Reading a minibinder's interface with a bacterial HPt domain

The target is a bacterial HPt domain-containing protein: MQPLLKKETIDTIRVLAGGNEHVIEELFQSFLKESKELLLDIRQAVDTEDWQKLQFDVHTLKGLCGTIGASALFEVCKILNDDLKQSNLSSADELTNEAQRIYEDLVVFIAKNYKVYYEA

The starting minibinder has 86 residues: MSSEERVLEAVARIIEAEDEEANGPLLAELRREFRAARARGASGRELIEAAERVADRFREASGGRNPEQARKGSFLILYARMLARQ

Co-folded model of the target and the binder:
């Protein structure tokens, strides 16, 4: 079971940011905004059966999640990305719904644990 | 020196830095150079790709044996994506 966010990844980022909490806050805000936009595009791509765009957007979201340590969302994106590489579309709608739910949980988690508030 | 080259140099300075107290000032420099490059017409995407190339160059030069520089590279790519959206 993957955590919503890897604390060790955030702690490493904090050291690299020189302990500047404003940098961390900006990174969370930017991540949550870009991830929301990607999830909206992913939903649209599933609904319109634009599989090439879906593959591109899922790959992008997977990369963002990996870099910030959003492991639960990363894992769902990885499964969907791997399915798309094999032309397996059967779970795309379900996995997209799961990704959206995990994103919503992640917004709440970041607010509670890091006091960064994003209007999803 | 071009605006893009100034961004590349700023990224490299952070990756090479051995003193964590230099990180704050060096990030401030990177932010300034990024903004200057954008103001002169560089696309955010091009600047992100430039940061990736610098990070890859350091990883290859160390043969993958410098995990601290690798972590800095990953962070700088994330940071560049953030700057591109501002």
């Amino acid at each position: 079971m993957q955590p919503l966010l890897k604390k060790e990844t955030i702690d490493t980022i904090r050291v690299l940011a020189g302990g500047n909490e404003h940098v961390i806050e900006e990174l969370f805000q930017s991540f949550l905004k870009e991830s929301k936009e990607l999830l909206l595009d992913i939903r649209q791509a599933v609904d319109t059966e634009d599989w090439q765009k879906l593959q591109f957007d899922v790959h992008t979201l997977k990369g963002l999640c990996g870099t910030i340590g959003a492991s639960a969302l990363f894992e769902v994106c990885k499964i969907l990305n791997d399915d798309l590489k094999q032309s397996n579309l059967s779970s795309a709608d379900e996995l997209t719904n799961e990704a959206q739910r995990i994103y919503e949980d992640l917004v709440v988690f970041i607010a509670k644990n890091y006091k960064v508030y994003y209007e999803a | 020196m071009s605006s893009e080259e100034r961004v590349l140099e700023a990224v490299a300075r952070i990756i090479e830095a051995e003193d964590e107290e230099a990180n704050g000032p060096l990030l401030a420099e990177l932010r300034r150079e990024f903004r200057a490059a954008r103001a002169r017409g560089a696309s955010g995407r091009e600047l992100i790709e430039a940061a990736e190339r610098v990070a890859d160059r350091f990883r290859e030069a160390s043969g993958g044996r410098n995990p601290e520089q690798a972590r800095k590279g990953s962070f700088l790519i994330l940071y560049a994506r953030m700057l591109a959206r501002q």

The site on the target is almost entirely helical. It combines nonpolar residues, including I13, V15, L16, A17, V23, L27 and L64, with the acidic E26, E34 and E37 and the basic K33. The binder faces it with helices 2 and 4. All structures and binding effects here are computational predictions, not experimental measurements. Each mutant is made from the current lead, the best binder so far, and compared with it.

The first mutant is R31Q/L78E/R85E. Binder R31, on helix 2, forms a salt bridge with target E26. On helix 4, L78 rests against target L27 and T67, while R85 pairs with target E37, touches E34 and lies near K33. With these replacements, would binding suffer?

Prediction: Yes, severely, and the starting design remains the lead. No reliable bound arrangement emerges. Lost salt bridges and a charge beside target L27 are plausible causes, but their effects cannot be separated here.

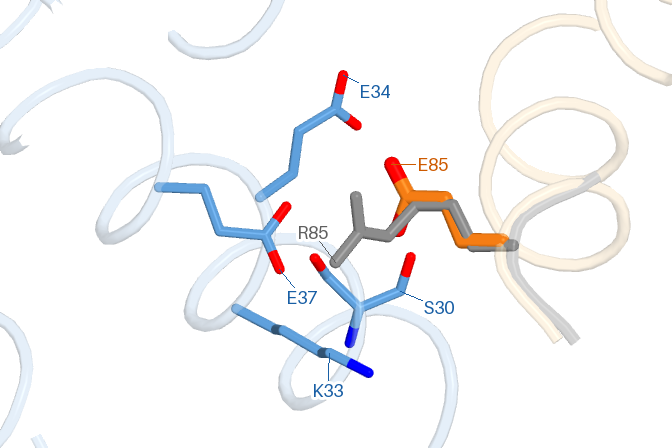
R85E is laid onto the earlier design's pose near target S30, K33, E34 and E37, with the old side chain gray, the new one orange and target residues blue. The close-ups each come from a single predicted structure, whose polar contacts are dashed; some don't hold up in repeat predictions, and the text doesn't count them.

Binder K72, on helix 4, lies against target L16. Should K72M be taken forward?

Prediction: No; it seems to undermine binding badly. The binder cannot be placed with confidence. Methionine might be expected to suit a leucine neighbor, so lysine probably contributes more than its hydrocarbon stem.

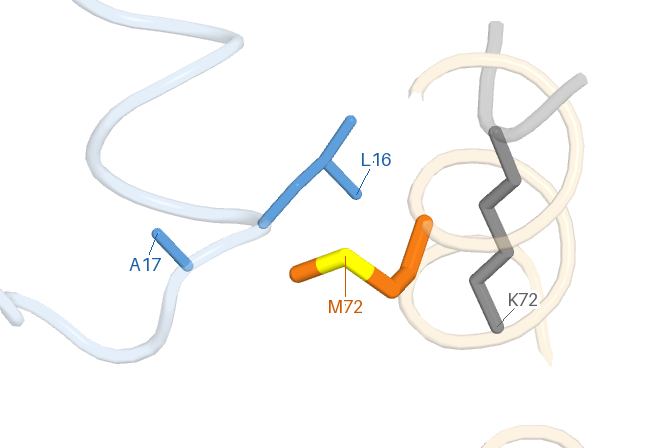
K72M is shown with target L16 and A17.

L78N changes only the helix 4 leucine that meets target L27 and T67. Would this be a stronger or a weaker candidate?

Prediction: Much weaker, it seems, with no dependable pose. Asparagine is close to leucine in size, but its polar amide is probably a poor partner for target L27.

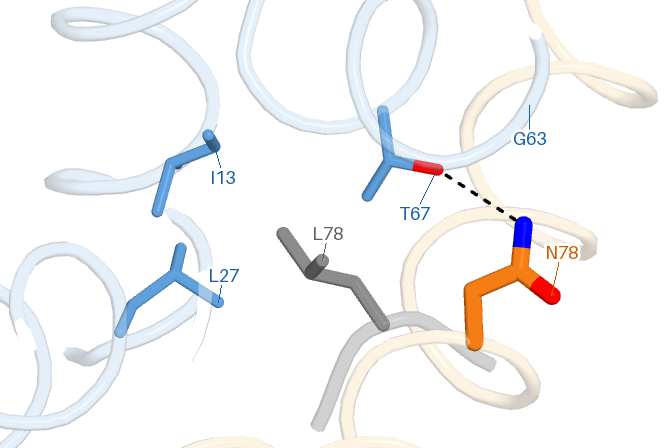
L78N is shown with target I13, L27, G63 and T67.

Binder R71, on helix 4, touches target T12. If R71Q were made, would binding suffer?

Prediction: No, it would hold about steady, and the current lead keeps R71. Glutamine preserves the contact and adds a hydrogen bond to target T12, while binder N23 shifts its hydrogen bond from the backbone of target V15 to that of L16. The added bond may do little more than replace one made with water.

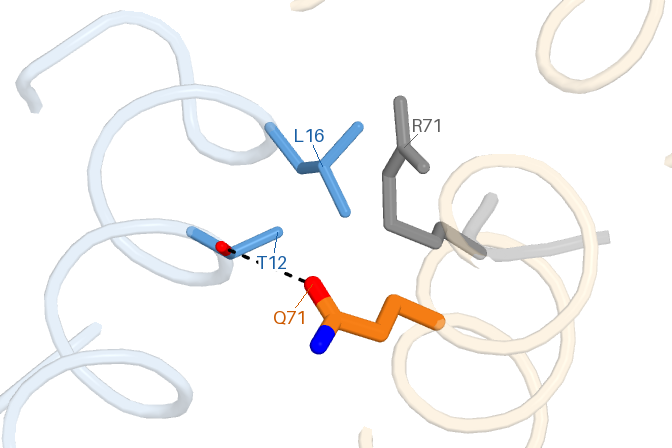
R71Q is shown with target T12 and L16.

On helix 2, binder N23 hydrogen-bonds to the backbone of target V15 and leans on L16. Is N23F worth keeping?

Prediction: No; it seems to weaken binding. Phenylalanine still meets target L16, but the hydrogen bond is gone. A larger nonpolar surface apparently does not make up for it.

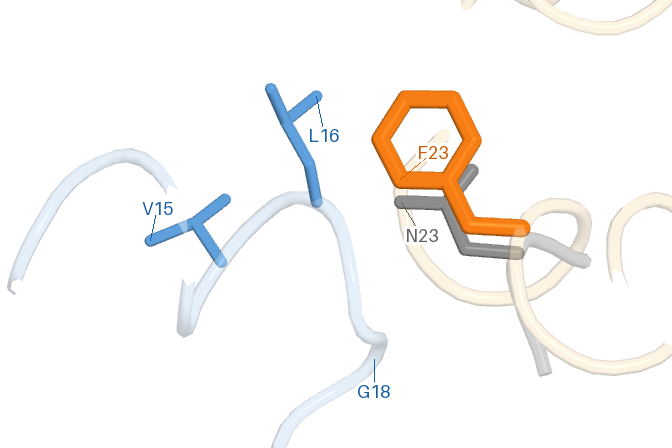
N23F is shown with target V15, L16 and G18.

R31N replaces the helix 2 arginine that pairs with target E26. Does that make a stronger or a weaker candidate?

Prediction: A far weaker one. The mutant has no convincing position on the target. Asparagine is short and neutral, so loss of the salt bridge is a likely cause.

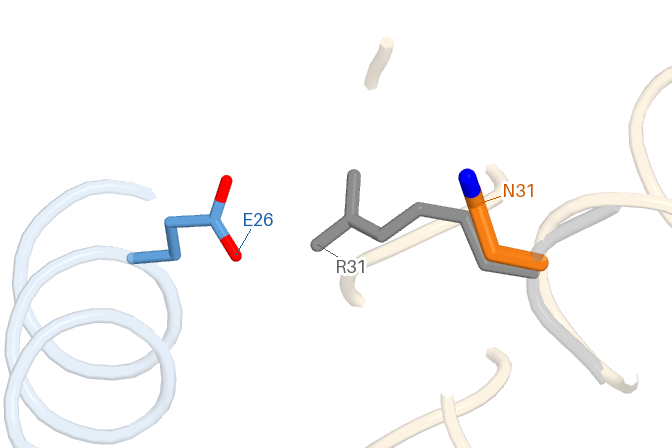
R31N is laid onto the earlier design's pose beside target E26.

K72R puts a different basic residue at the helix 4 position touching target L16. Would binding suffer?

Prediction: Yes, greatly. The bound arrangement becomes uncertain even though the charge is retained. Since methionine also fares badly, this position may need lysine's particular combination of a slender chain and a charged tip.

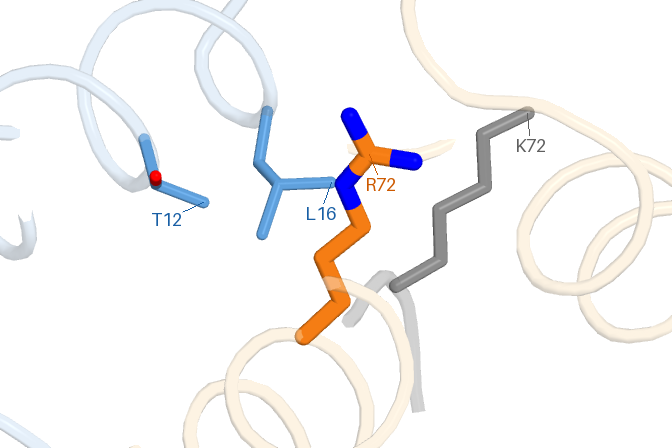
K72R is shown with target T12 and L16.

Binder E20, on helix 2, sits against target V15. Should E20D go into the next round?

Prediction: No; it seems to reduce binding. Aspartate still touches target V15, so the contacts offer no clear explanation. Its shorter chain may simply present less hydrocarbon to the valine.

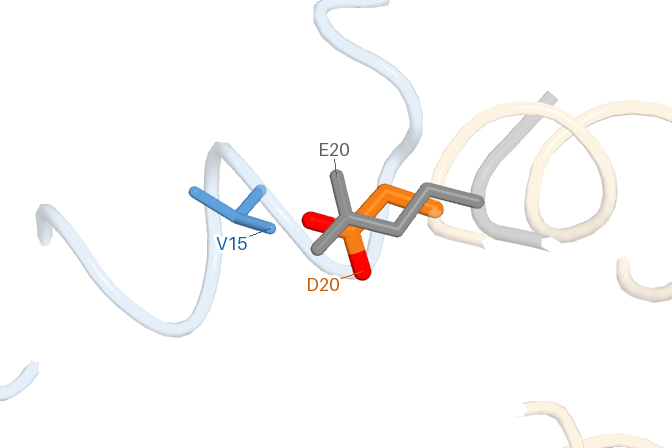
E20D is shown with target V15.

Binder R81, on helix 4, forms a salt bridge with target E34 and lies against L64. Would R81P be a stronger or a weaker candidate?

Prediction: Much weaker, it seems, and no trustworthy complex appears. Proline cannot form the salt bridge and lacks the backbone NH that a helix uses for hydrogen bonding. Either loss could contribute.

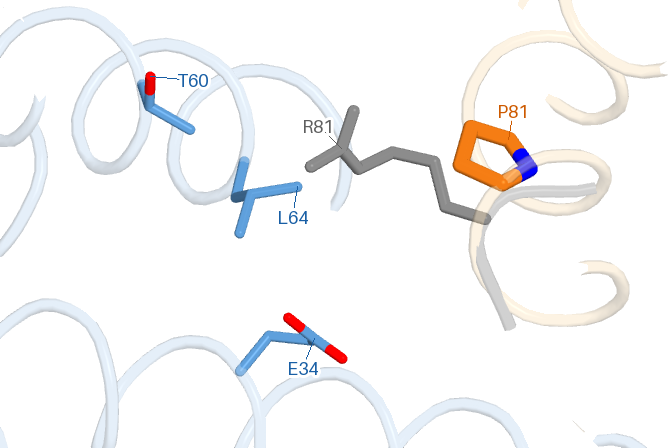
R81P is shown with target E34, T60 and L64.

Binder V54 belongs to helix 3 and makes no lasting contact with the target. If V54A were made, would binding suffer?

Prediction: No, binding would actually improve, and this mutant becomes the current lead. Alanine makes no lasting contact either, so the contacts do not explain the gain. A smaller side chain might let the binder's helices settle together differently.

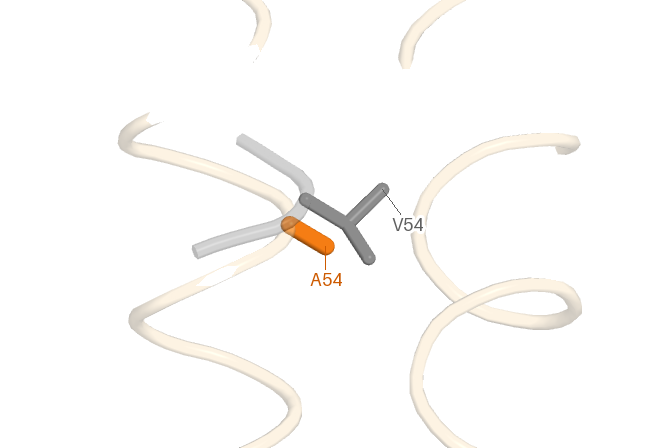
V54A is shown with no target residue close enough to draw.

In the new lead, R71 on helix 4 only grazes target T12 and L16. Should R71V join V54A?

Prediction: No; it seems to undermine binding sharply. Valine rests against target T12, and binder L78 gains a contact with target I68, neither of which accounts for the loss. Glutamine is tolerated here in the starting design, so valine's branching next to the backbone, often unfavorable in helices, may matter more than the missing charge.

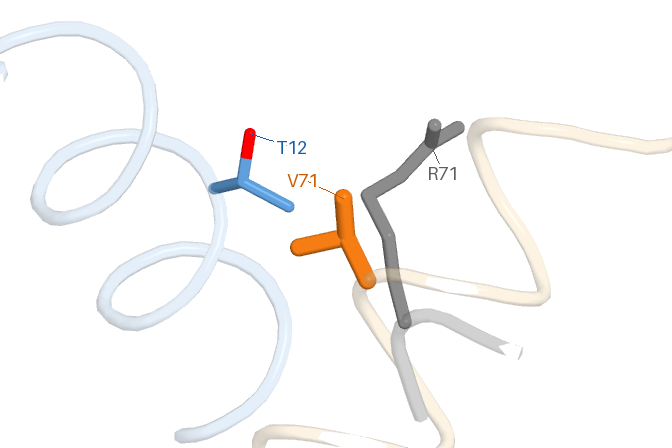
R71V is shown with target T12.

N23G removes the helix 2 side chain that bonds to the backbone of target V15 and touches L16. Is the resulting candidate stronger or weaker?

Prediction: Far weaker, with no reliable placement on the target. Like phenylalanine, glycine cannot supply the side-chain hydrogen bond. It also offers little to pack with and can loosen a helix, which may explain the larger penalty.

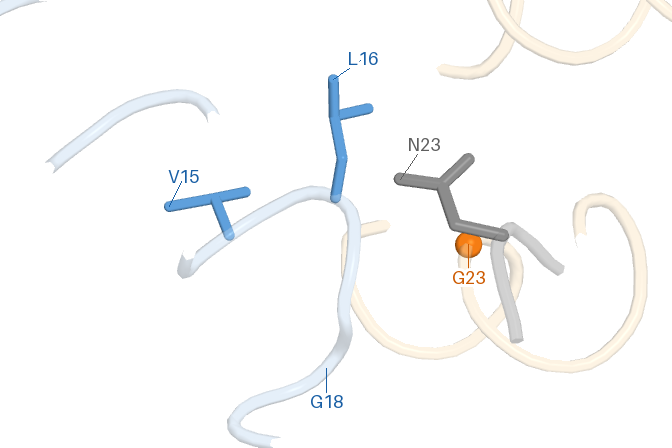
N23G is shown with target V15, L16 and G18.

Consider E52Q/N66D/M82A. Binder E52, on helix 3, and N66, in a loop, have no persistent target contacts, whereas M82 on helix 4 lies across target E26, L27 and S30. Would binding suffer?

Prediction: Yes, it would. A82 only brushes those residues, and Q52 and D66 stay out of the interface. Binder F75 gains contact with target V23, and binder Y79 reaches target L27 and hydrogen-bonds to E26. These additions may fail to replace methionine's packing, though the other replacements could share the blame.

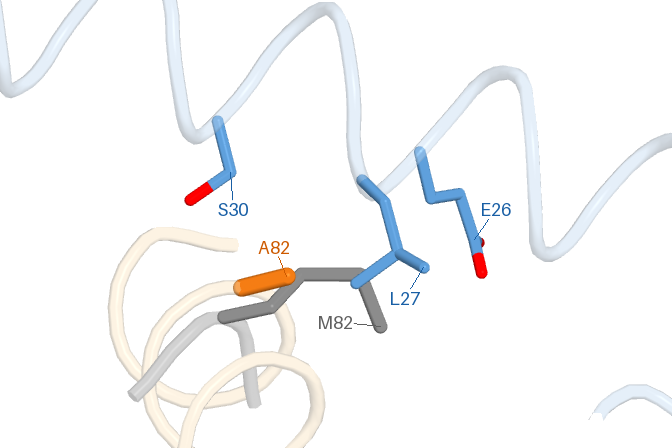
M82A is shown with target E26, L27 and S30.

Binder S74, on helix 4, makes only glancing contact with target T67. Should S74D be carried forward?

Prediction: Yes; it seems to boost binding, and the current lead becomes V54A/S74D. Aspartate's contact with target T67 is still marginal, but binder Q86, at the chain's end, gains a hydrogen bond to target E26. The benefit may therefore come indirectly, through a small change in how the binder sits.

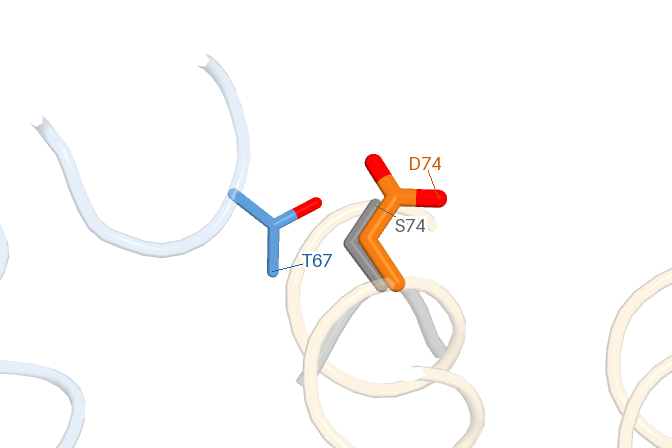
S74D is shown with target T67.

Binder A22 is on helix 2 but has no regular partner on the target. Would A22E be a stronger or a weaker candidate?

Prediction: Neither; it seems about equivalent, and the lead is unchanged. Glutamate finds no partner either, which suggests that it is accommodated outside the interface.

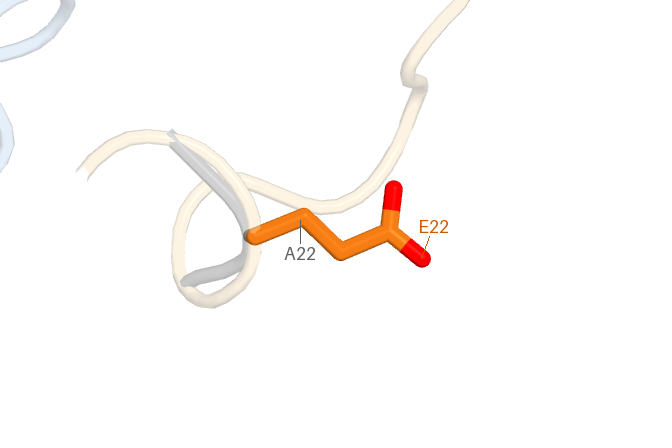
A22E is shown with no target residue near enough to draw.

R31K/D74Y/F75W alters both contacting helices. Binder R31 pairs with target E26, binder D74 skims target T67, and binder F75 nestles among target I13, L16 and L27. If these replacements were made, would binding suffer?

Prediction: Yes, heavily. No well-defined complex results. The larger rings may crowd the interface, and lysine may not reproduce arginine's reach, but no single replacement can be held responsible.

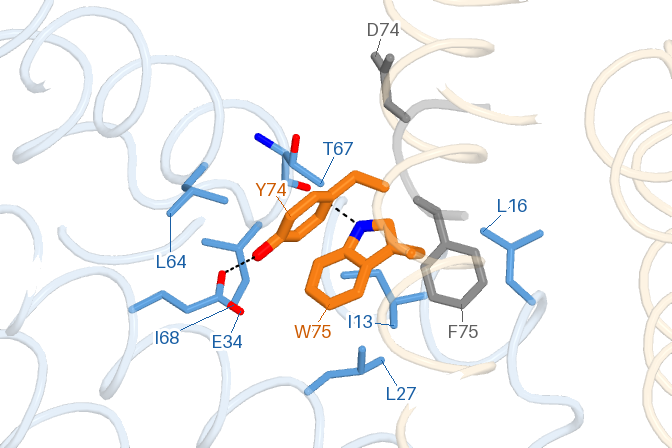
F75W and D74Y are shown with target I13, L16, L27, E34, L64, T67 and I68.

Binder R85, on helix 4, forms a salt bridge with target E37 and touches E34, while lying close to the similarly charged K33. Does R85H belong in the next round?

Prediction: No; it seems to weaken binding. Histidine keeps only a faint contact with target E34. Shorter and mostly neutral, it probably loses more with the salt bridge than it gains by easing repulsion from target K33.

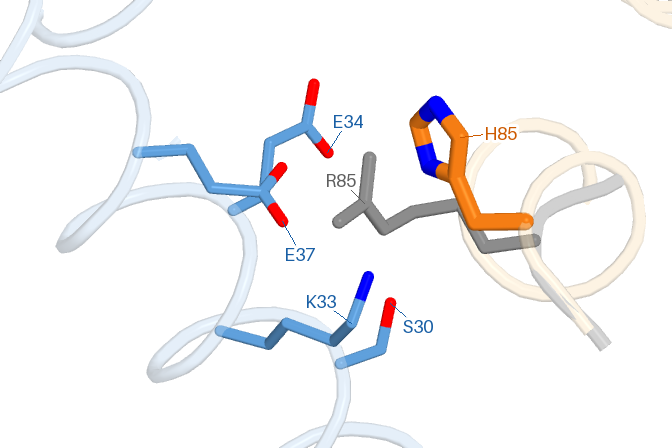
R85H is shown with target S30, K33, E34 and E37.

In E21S/A22E/R59Y, binder positions 21 and 22 lie on helix 2 and position 59 on helix 3, all without sustained target contact. Would this candidate be stronger or weaker?

Prediction: Stronger, it seems, and all three replacements enter the current lead. None of the new residues engages the target steadily, leaving the gain unexplained by contacts. A22E alone is about neutral, which points to the other replacements or the combination, perhaps acting on the binder's own fold.

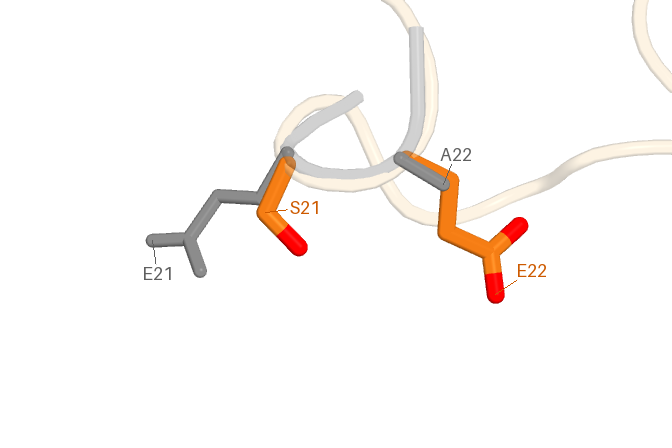
E21S and A22E are shown with no target residue close enough to draw.

In this lead, binder R31 on helix 2 still pairs with target E26. If R31A were made, would binding suffer?

Prediction: Yes, severely, so R31 stays. Alanine has no lasting contact with the target. Binder L27 also loses target V23, while binder F75 picks up target A17. Together with R31N, this suggests that the salt bridge helps hold helix 2 in place.

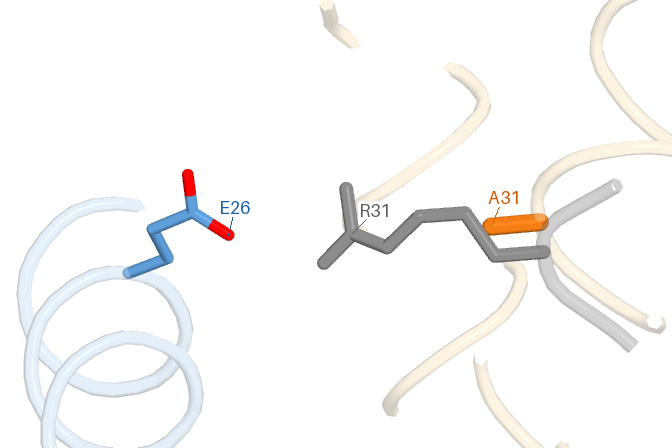
R31A is shown with target E26.

The best design overall is E21S/A22E/V54A/R59Y/S74D, which has a confidently modelled interface and is predicted to be far better than the start. Its sequence is: MSSEERVLEAVARIIEAEDESENGPLLAELRREFRAARARGASGRELIEAAERAADRFYEASGGRNPEQARKGDFLILYARMLARQ

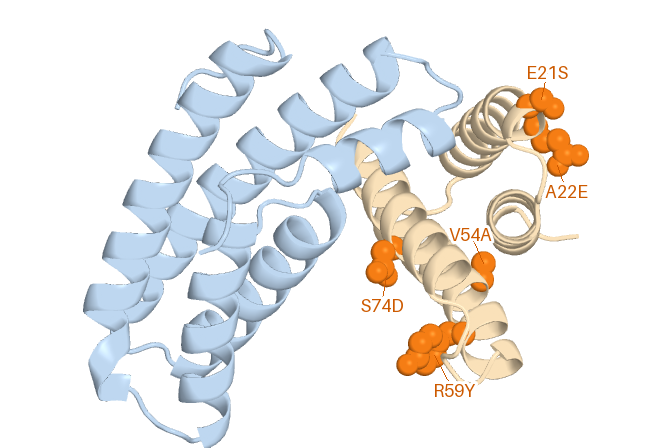
The whole final complex is shown with the target pale blue, the binder pale orange and the side chains that differ from the start as orange spheres.

For this target, the predictions favor a nonpolar center on binder helix 4. F75 covers target I13, L16 and L27; L78 meets target L27 and T67; Y79 rests on target V23; and M82 spans target E26, L27 and S30. The case for a nonpolar side chain is most direct at L78, since F75 and M82 change only alongside other residues and Y79 is never replaced.

Around that center, the predictions favor arginines facing the target's acids: binder R31 with target E26, R81 with target E34 and R85 with target E37. Near target V15 and L16, they favor glutamate at binder position 20, a hydrogen-bonding asparagine at 23 and specifically lysine at 72. Binder position 71 accepts glutamine as well as arginine, and aspartate is preferred to serine at 74, where it rests against target T67 in the final design.

The changes to avoid, on these predictions, are shortening the salt-bridging arginines, making binder position 78 polar, and putting glycine at 23, valine at 71 or proline at 81. Even the conservative K72R and E20D are expected to cost binding. The computed gains come from keeping the main contacts intact while changing residues at the edge of the interface or outside it.